# Reshaping a nanobody against a GYD domain-containing protein

The target is a GYD domain-containing protein, and the binder is a 123-residue nanobody. None of these designs has been made or assayed, so every structure and outcome is a prediction.

Target sequence: MPLYVMLANLTGRGRRMGHDNPNLLSEAAAAVETPSGRILTQYAVLGRYDFVIITEAADNQSAVRLSLELGLTAGLNIETLPALHIGVLSDEEHISVLRDAGVALNLPTGPDESDATDDWRIPDQPA

Starting design: EVQLVESGGGLVQPGGSLRLSCAASGFDFEYYYMSWVRQAPGKGLEWIGRISVLGFTEYNPSLKSLVTISRDNSKNTLYLQMNSLRAEDTATYYCARDLGYRPDEGEYYLDYWGQGTTVTVSS

This is the structural model for those sequences.
């Protein structure tokens, strides 16, 4: 199924619900899944957004339903981005690996990369 | 102080129809999935179906043609419409607040339940 990236912020209601139920997001994710709209993984992140949620949906209509259901259930304000898979530039393994690691290679004076992930791989992802 | 109160049960003849209601209080009903579950005398629990916060429904495949779940968020009320009732539909019917499927437990997590309303289908 097509991939969607959901960038989410807790609303005031979401913060109150999450205070009362620390498992709110995992429970909401379980509640909203259908065969045509699934949550693959979710990350708590730092910065402008509170969560990044990777989903798949059969089409844009299913993605909209999933986004609205999740936003209502978990108290989230969600920006949904249709996503194209570009990390499988299989002739360019370096780009995919570094993108997953978040390392910027093209900077003339990059940070210390002592933990650069030369020997890591993302497992093959199931459908 | 979450409360779920089912009503509308009773005696009905085979082939008849019945609508059950579930009055919810003590929580923001409109932000929760809700489920119906039944238990026939001497039998285990049988999941009937669920309804999303947007009103989309899922049903147990064996019951799909017999039931319709709806909700009225302005009345904090969940409904179960049952048609073409058979003797095997005799059961206590429960509504429950639905927190979703737990794959590691292999079942739906329903955290608050009503006391149930009894439906008897008898000729």
């Amino acid at each position: 199924m097509p991939l969607y990236v959901m960038l989410a912020n807790l609303t005031g209601r979401g913060r109150r619900m999450g205070h009362d139920n620390p498992n709110l997001l995992s429970e909401a994710a379980a509640a909203v899944e259908t065969p045509s709209g699934r949550i693959l993984t979710q990350y708590a992140v730092l910065g402008r957004y509170d969560f990044v949620i990777i989903t798949e949906a059969a089409d844009n209509q299913s993605a909209v339903r999933l986004s609205l259901e999740l936003g209502l259930t978990a108290g989230l304000n969600i920006e949904t981005l249709p996503a194209l898979h570009i990390g499988v530039l299989s002739d360019e393994e370096h780009i995919s690996v570094l993108r997953d690691a978040g390392v910027a290679l093209n900077l003339p004076t990059g940070p210390d990369e002592s933990d650069a992930t030369d020997d890591w791989r993302i497992p093959d992802q199931p459908a | 102080e979450v409360q779920l109160v089912e009503s509308g049960g009773g005696l009905v003849q085979p082939g008849g129809s019945l609508r059950l209601s579930c009055a919810a209080s003590g929580f923001d009903f409109e932000y929760y999935y809700m489920s119906w579950v039944r238990q026939a005398p001497g039998k285990g629990l049988e999941w009937i179906g669920r309804i999303s916060v947007l009103g989309f429904t899922e049903y147990n495949p064996s019951l799909k043609s017999l039931v319709t779940i709806s909700r009225d968020n302005s009345k904090n009320t969940l409904y179960l419409q049952m048609n073409s009732l058979r003797a095997e539909d005799t059961a206590t019917y429960y509504c429950a607040r639905d927190l979703g499927y737990r794959p590691d437990e292999g079942e739906y997590y329903l955290d608050y339940w009503g006391q149930g309303t009894t439906v008897t289908v008898s000729s």

Residues are numbered sequentially along each chain, without an antibody numbering scheme.

The starting design sits against the target's helices. In CDR1, binder Y31 rests on target R13 and L72, while binder Y33 lies against target A31, V32 and E69 and hydrogen bonds to E69. In CDR2, S52 and the backbone of V53 also hydrogen bond to target E69, and binder R50 bonds to the backbone of target A31. Binder V53, L54 and F56 together cover target R65, L68, E69 and L72. From CDR3, R102 leans on target E27.

Each mutant carries swaps in the binder and is compared with the template, the best design so far.

## 1. V53I+R102F

Predicted affinity is lower with V53I+R102F than for the starting design. In the template, V53 fits against target E69 and L72, and binder R102 meets target E27. The mutant cannot be placed reliably. Isoleucine may crowd the helix, or phenylalanine may suit the acidic E27 less well than arginine, but the two effects cannot be separated here.

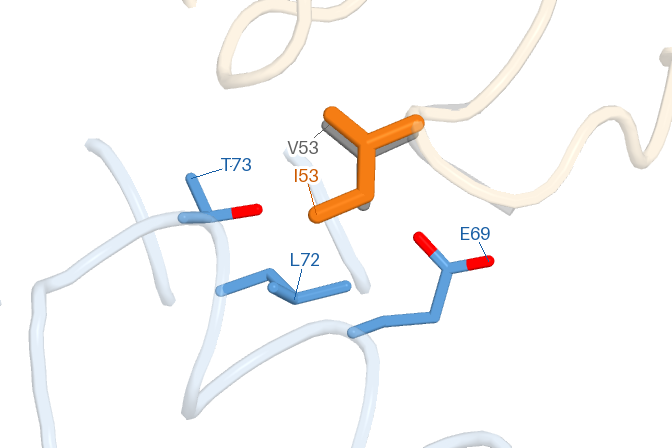
V53I near target E69, L72 and T73, with the mutant overlaid on the template's pose, the old side chain gray, the new one orange and target residues blue. Only one of the repeated predictions is pictured each time, with dashes for its possible hydrogen bonds; the description keeps to bonds found in a majority of the models.

## 2. Y33I

Y33I scores below the template. The tyrosine covers target A31 and V32 and hydrogen bonds to target E69, whereas the mutant has no dependable binding position. A shorter, branched side chain probably cannot span the surface that the ring does.

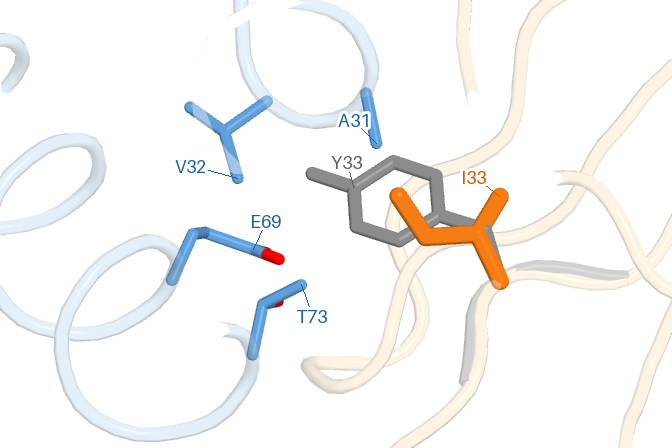
Y33I overlaid on the template's pose, with target A31, V32, E69 and T73.

## 3. L110M

With L110M, predicted affinity is higher, and this mutant becomes the template. Neither leucine nor methionine keeps a lasting contact with the target from this CDR3 position. The binder moves, perhaps because the more flexible methionine lets the loop settle differently, but the contacts do not explain the gain.

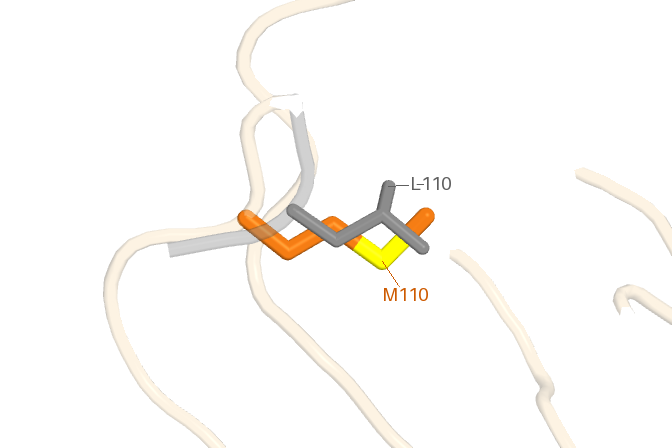
L110M, with no target residue close enough to be drawn.

## 4. Y31G

Y31G scores far below the template. Glycine removes the CDR1 ring that rests on target R13 and L72, and the model no longer settles on a placement. Lost packing is the likely cause, possibly compounded by a floppier backbone.

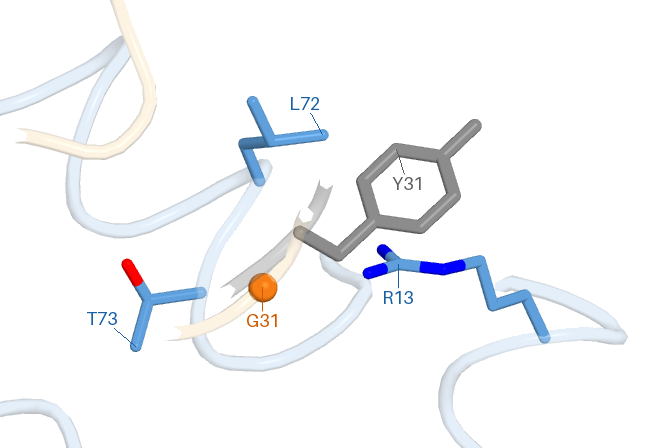
Y31G beside target R13, L72 and T73.

## 5. Y31F

Y31F leaves predicted affinity about unchanged, so the template keeps its tyrosine. The binder shifts, yet phenylalanine lies on the same target residues, R13 and L72. Set beside the glycine result, this suggests that the ring does the work and the hydroxyl adds little.

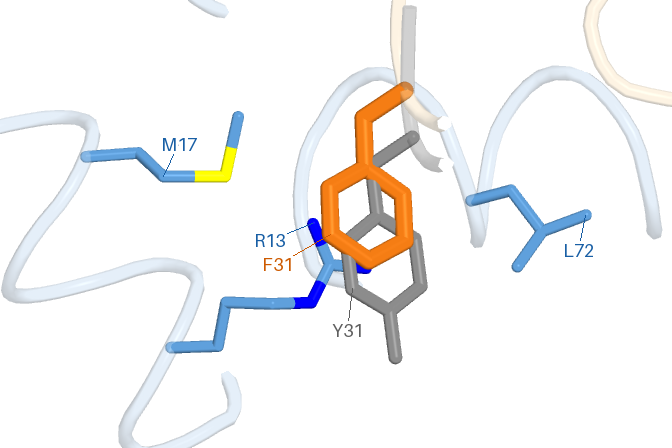
Y31F beside target R13, M17 and L72.

## 6. Y33W

Predicted affinity is lower for Y33W. The template's tyrosine touches target A31 and V32 and bonds to E69, while the mutant's position is uncertain. Since isoleucine also loses here, the site seems sensitive to shape, and tryptophan's double ring may be too wide.

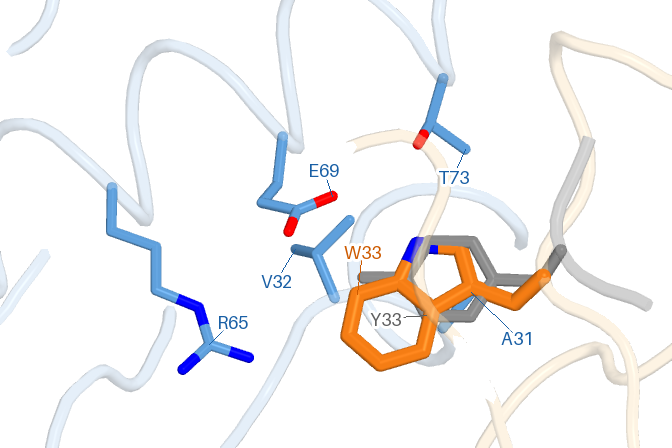
Y33W among target A31, V32, R65, E69 and T73.

## 7. Y31E

The Y31E mutant scores far below the template. Glutamate could in principle pair with target R13, but no trustworthy complex emerges. It lacks the flat face that tyrosine lays on R13 and L72, and its charge is probably unwelcome beside the leucine.

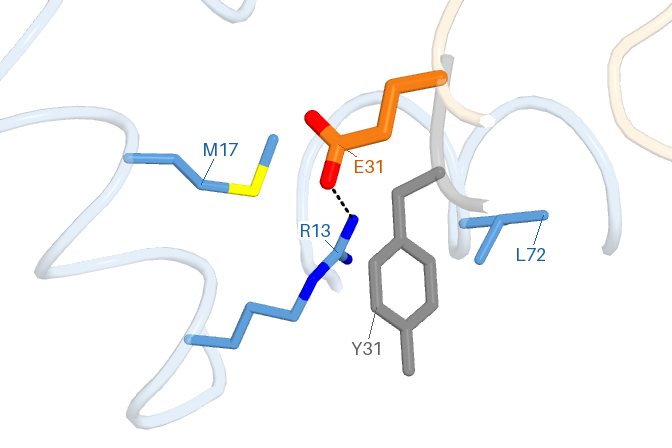
Y31E with target R13, M17 and L72.

## 8. Y33F+D98G

Y33F+D98G scores above the template, and both swaps are carried forward. Binder F33 gives up the hydrogen bond to target E69 and now sits against target V32 and T73. Position 98 in CDR3 has no stable target contact before or after. As the binder repositions, its L99 reaches target E27 and A31. The hydroxyl at 33 thus appears dispensable, though this mutant alone cannot assign the gain to either swap.

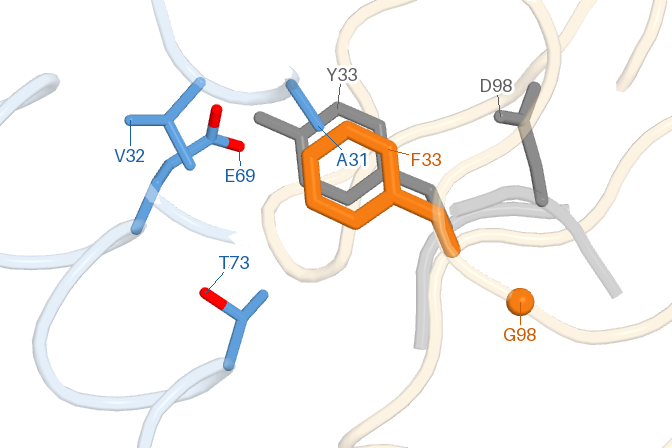
Y33F+D98G with target A31, V32, E69 and T73.

## 9. S52G

S52G lowers predicted affinity. The CDR2 serine hydrogen bonds to target E69, which glycine only grazes. The binder also moves, and its L99 loses hold of target E27 and A31. A small hydroxyl aimed at the E69 carboxylate plausibly helps keep the interface in register.

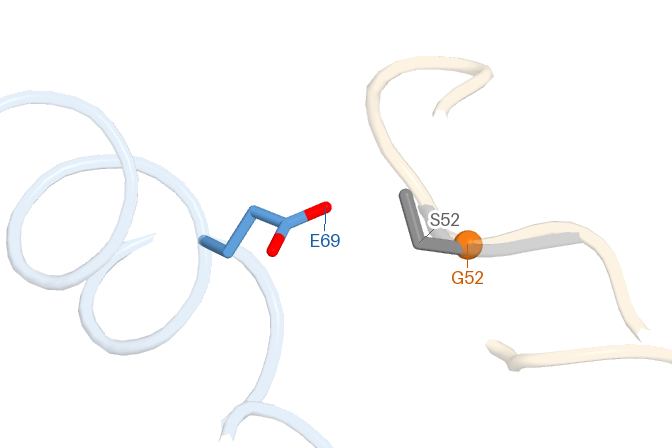
S52G and target E69, with the template overlaid on the mutant's pose.

## 10. F56W

F56W scores below the template. Both rings lie against target R65, as aromatic faces often do with arginine, so the contacts give no clear reason for the loss. The binder does shift, and accommodating a larger ring in CDR2 may worsen the fit nearby.

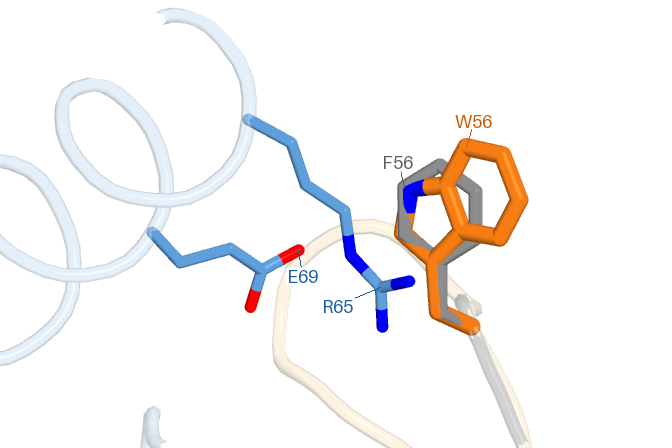
F56W near target R65 and E69, with the template overlaid on the mutant's pose.

## 11. Y31G

Repeated on the template that now carries F33 and G98, Y31G gives far lower predicted affinity. The ring against target R13 and L72 is again removed, and the complex again cannot be modelled with confidence. The intervening swaps apparently do not relieve the dependence on this side chain.

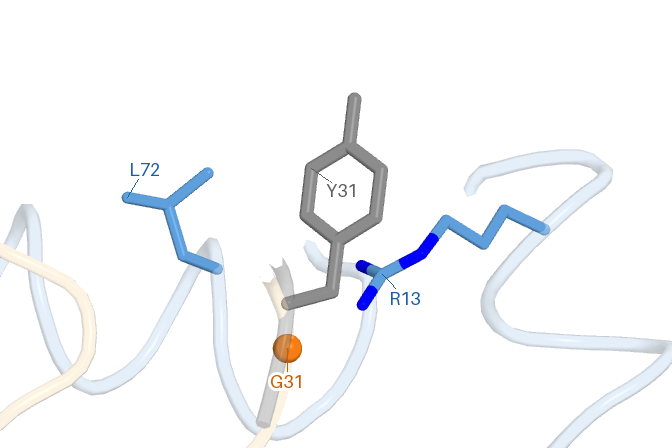
Y31G next to target R13 and L72.

## 12. D111S

Predicted affinity is higher with D111S, which joins the template. The CDR3 aspartate has no persistent target contact, and serine just brushes target E27 and D119. In the shifted complex, binder Y31 gains target M17 and binder Y32 gains target L24, while binder L99 leaves target E27 and A31. Removing a negative charge near two acidic residues may ease repulsion and let CDR1 settle onto more nonpolar surface.

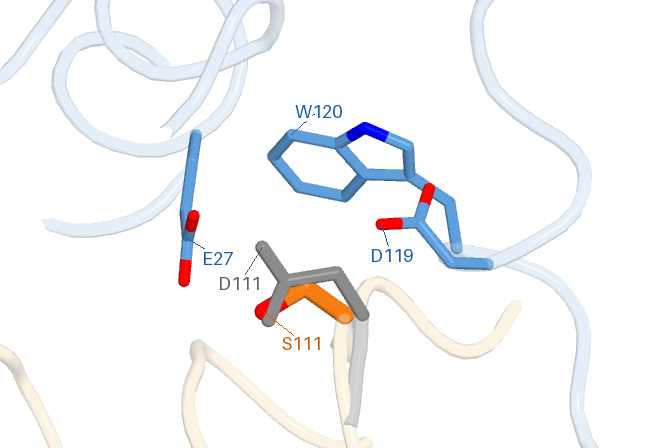
D111S near target E27, D119 and W120, with the template overlaid on the mutant's pose.

## 13. E105R

E105R scores about level with the template and is not kept. Neither side chain engages the target consistently, which may be why reversing this CDR3 charge matters so little. The binder moves and its R102 loses a contact with target A30, at no evident net cost.

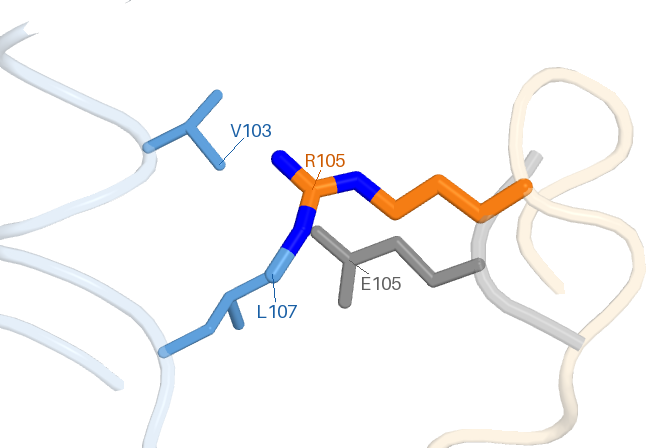
E105R with target V103 and L107.

## 14. S52V+E105I

For S52V+E105I, predicted affinity is far lower. Valine cannot supply the serine's hydrogen bond to target E69, and the mutant finds no convincing placement. Binder E105 has no regular partner and tolerates arginine, whereas position 52 already suffers with glycine. That makes S52V the likelier cause, although E105I is not tested alone.

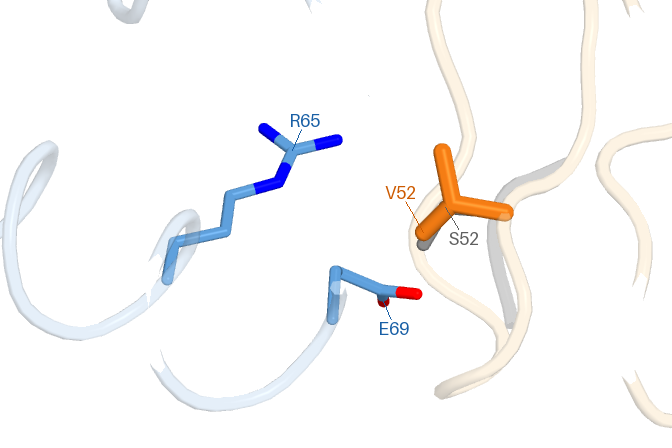
S52V beside target R65 and E69.

## 15. G98D

Restoring the original aspartate with G98D makes essentially no difference to predicted affinity, and G98 stays. Glycine skims target E27, while aspartate skims target A31. The binder shifts, so that its Y31 and Y32 both lose target M17, and Y32 also loses target L24. The tie hints that Y33F drives the gain in mutant 8, though the template has changed since then.

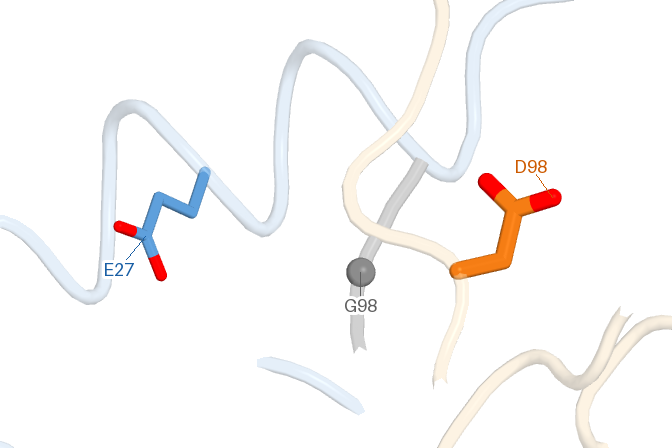
G98D with target E27.

## 16. R50K

R50K scores below the template. Lysine preserves both the positive charge in CDR2 and the hydrogen bond to the backbone of target A31, but the binder moves and its R102 slips off target A30. That same contact disappears harmlessly in mutant 13, so it is a weak explanation. Arginine's broad, flat head may simply hold the target backbone with better geometry.

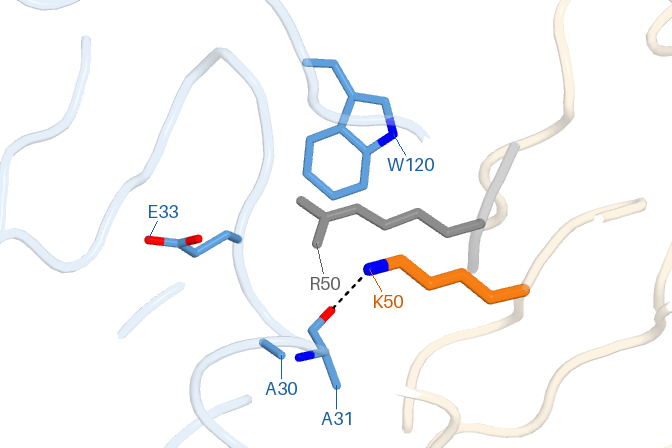
R50K among target A30, A31, E33 and W120.

## 17. R102W

R102W gives higher predicted affinity and is taken into the template. Arginine rests on target A30, whereas tryptophan has no sustained target contact. The complex rearranges, bringing binder Y101 onto target P35 and binder R50 close to the like-charged target R65. The benefit therefore seems indirect, perhaps from a CDR3 arrangement that outweighs any added repulsion.

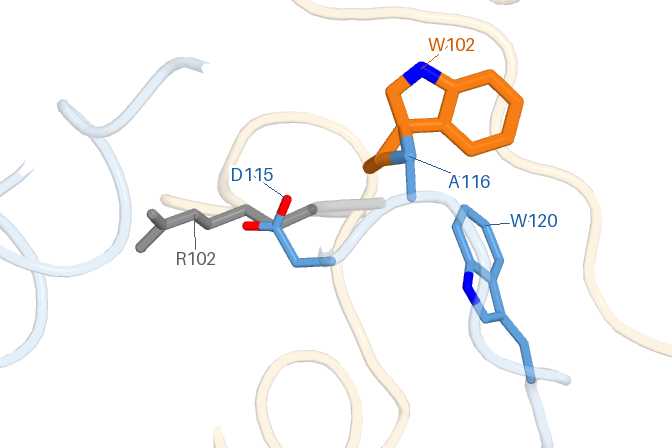
R102W near target D115, A116 and W120, with the template overlaid on the mutant's pose.

## 18. F56D

F56D scores far below the template. Phenylalanine lies along target R65, and although aspartate offers an opposite charge, the mutant has no reliable binding position. Together with the tryptophan result, this suggests that the site prefers a moderately sized ring to either extra bulk or a short acid.

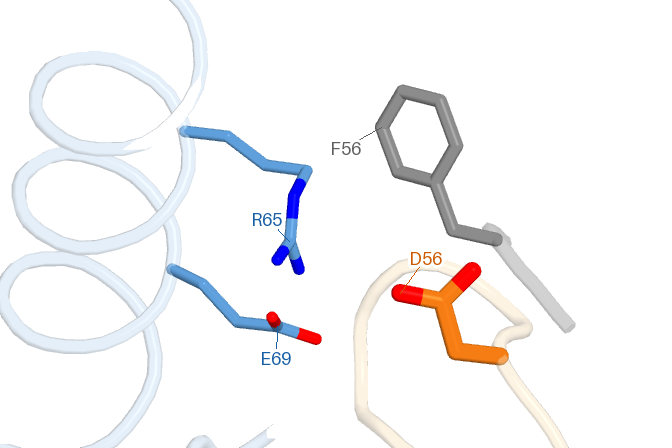
F56D beside target R65 and E69.

## The best design and what the target wants

The best design is mutant 17, which carries Y33F+D98G+R102W+L110M+D111S. Its predicted affinity is far higher than that of the starting design, and its interface is modelled with confidence.

Final sequence: EVQLVESGGGLVQPGGSLRLSCAASGFDFEYYFMSWVRQAPGKGLEWIGRISVLGFTEYNPSLKSLVTISRDNSKNTLYLQMNSLRAEDTATYYCARGLGYWPDEGEYYMSYWGQGTTVTVSS

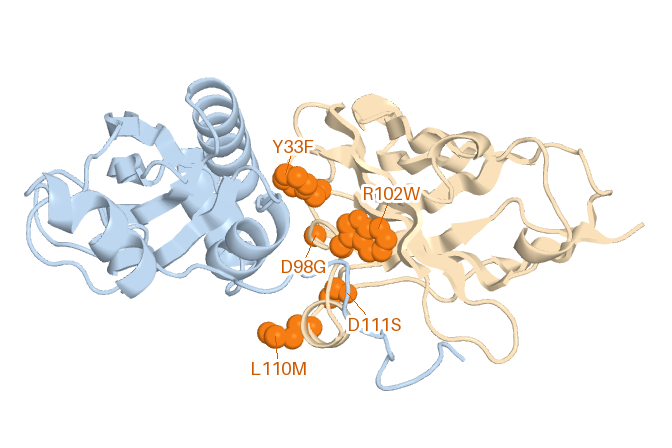
The whole final complex, with the target pale blue, the binder pale orange and side chains that differ from the start shown as orange spheres.

CDR1 and CDR2 carry the core of the modelled interface. In CDR1, the predictions favor tyrosine or phenylalanine at 31, against target R13, M17 and L72. They also favor a single aromatic ring at binder position 33, where phenylalanine ends up among target A31, V32, E69 and T73. In CDR2, they favor arginine at 50 for the backbone of target A31 and E33, serine at 52 for target E69, and phenylalanine at 56 for target R65. Binder V53 and L54 add nonpolar cover around target L72.

Other contacts in the final model are untested by swaps. Binder E58 and R97 form salt bridges with target R65 and E27, respectively, and the binder's framework residues L45, W47 and W113 meet the target loop bearing W120 and I122.

CDR3 offers the most room for change. The predictions favor methionine at 110, serine over aspartate at 111 and tryptophan at 102, apparently through how the binder sits, since these residues make little direct contact. They disfavor glycine or glutamate at binder position 31, isoleucine or tryptophan at 33, lysine at 50, loss of the hydroxyl at 52, and tryptophan or aspartate at 56. In particular, a nearby target arginine is a poor reason to trade a well-seated ring for an acid, as both such swaps sharply lower predicted affinity.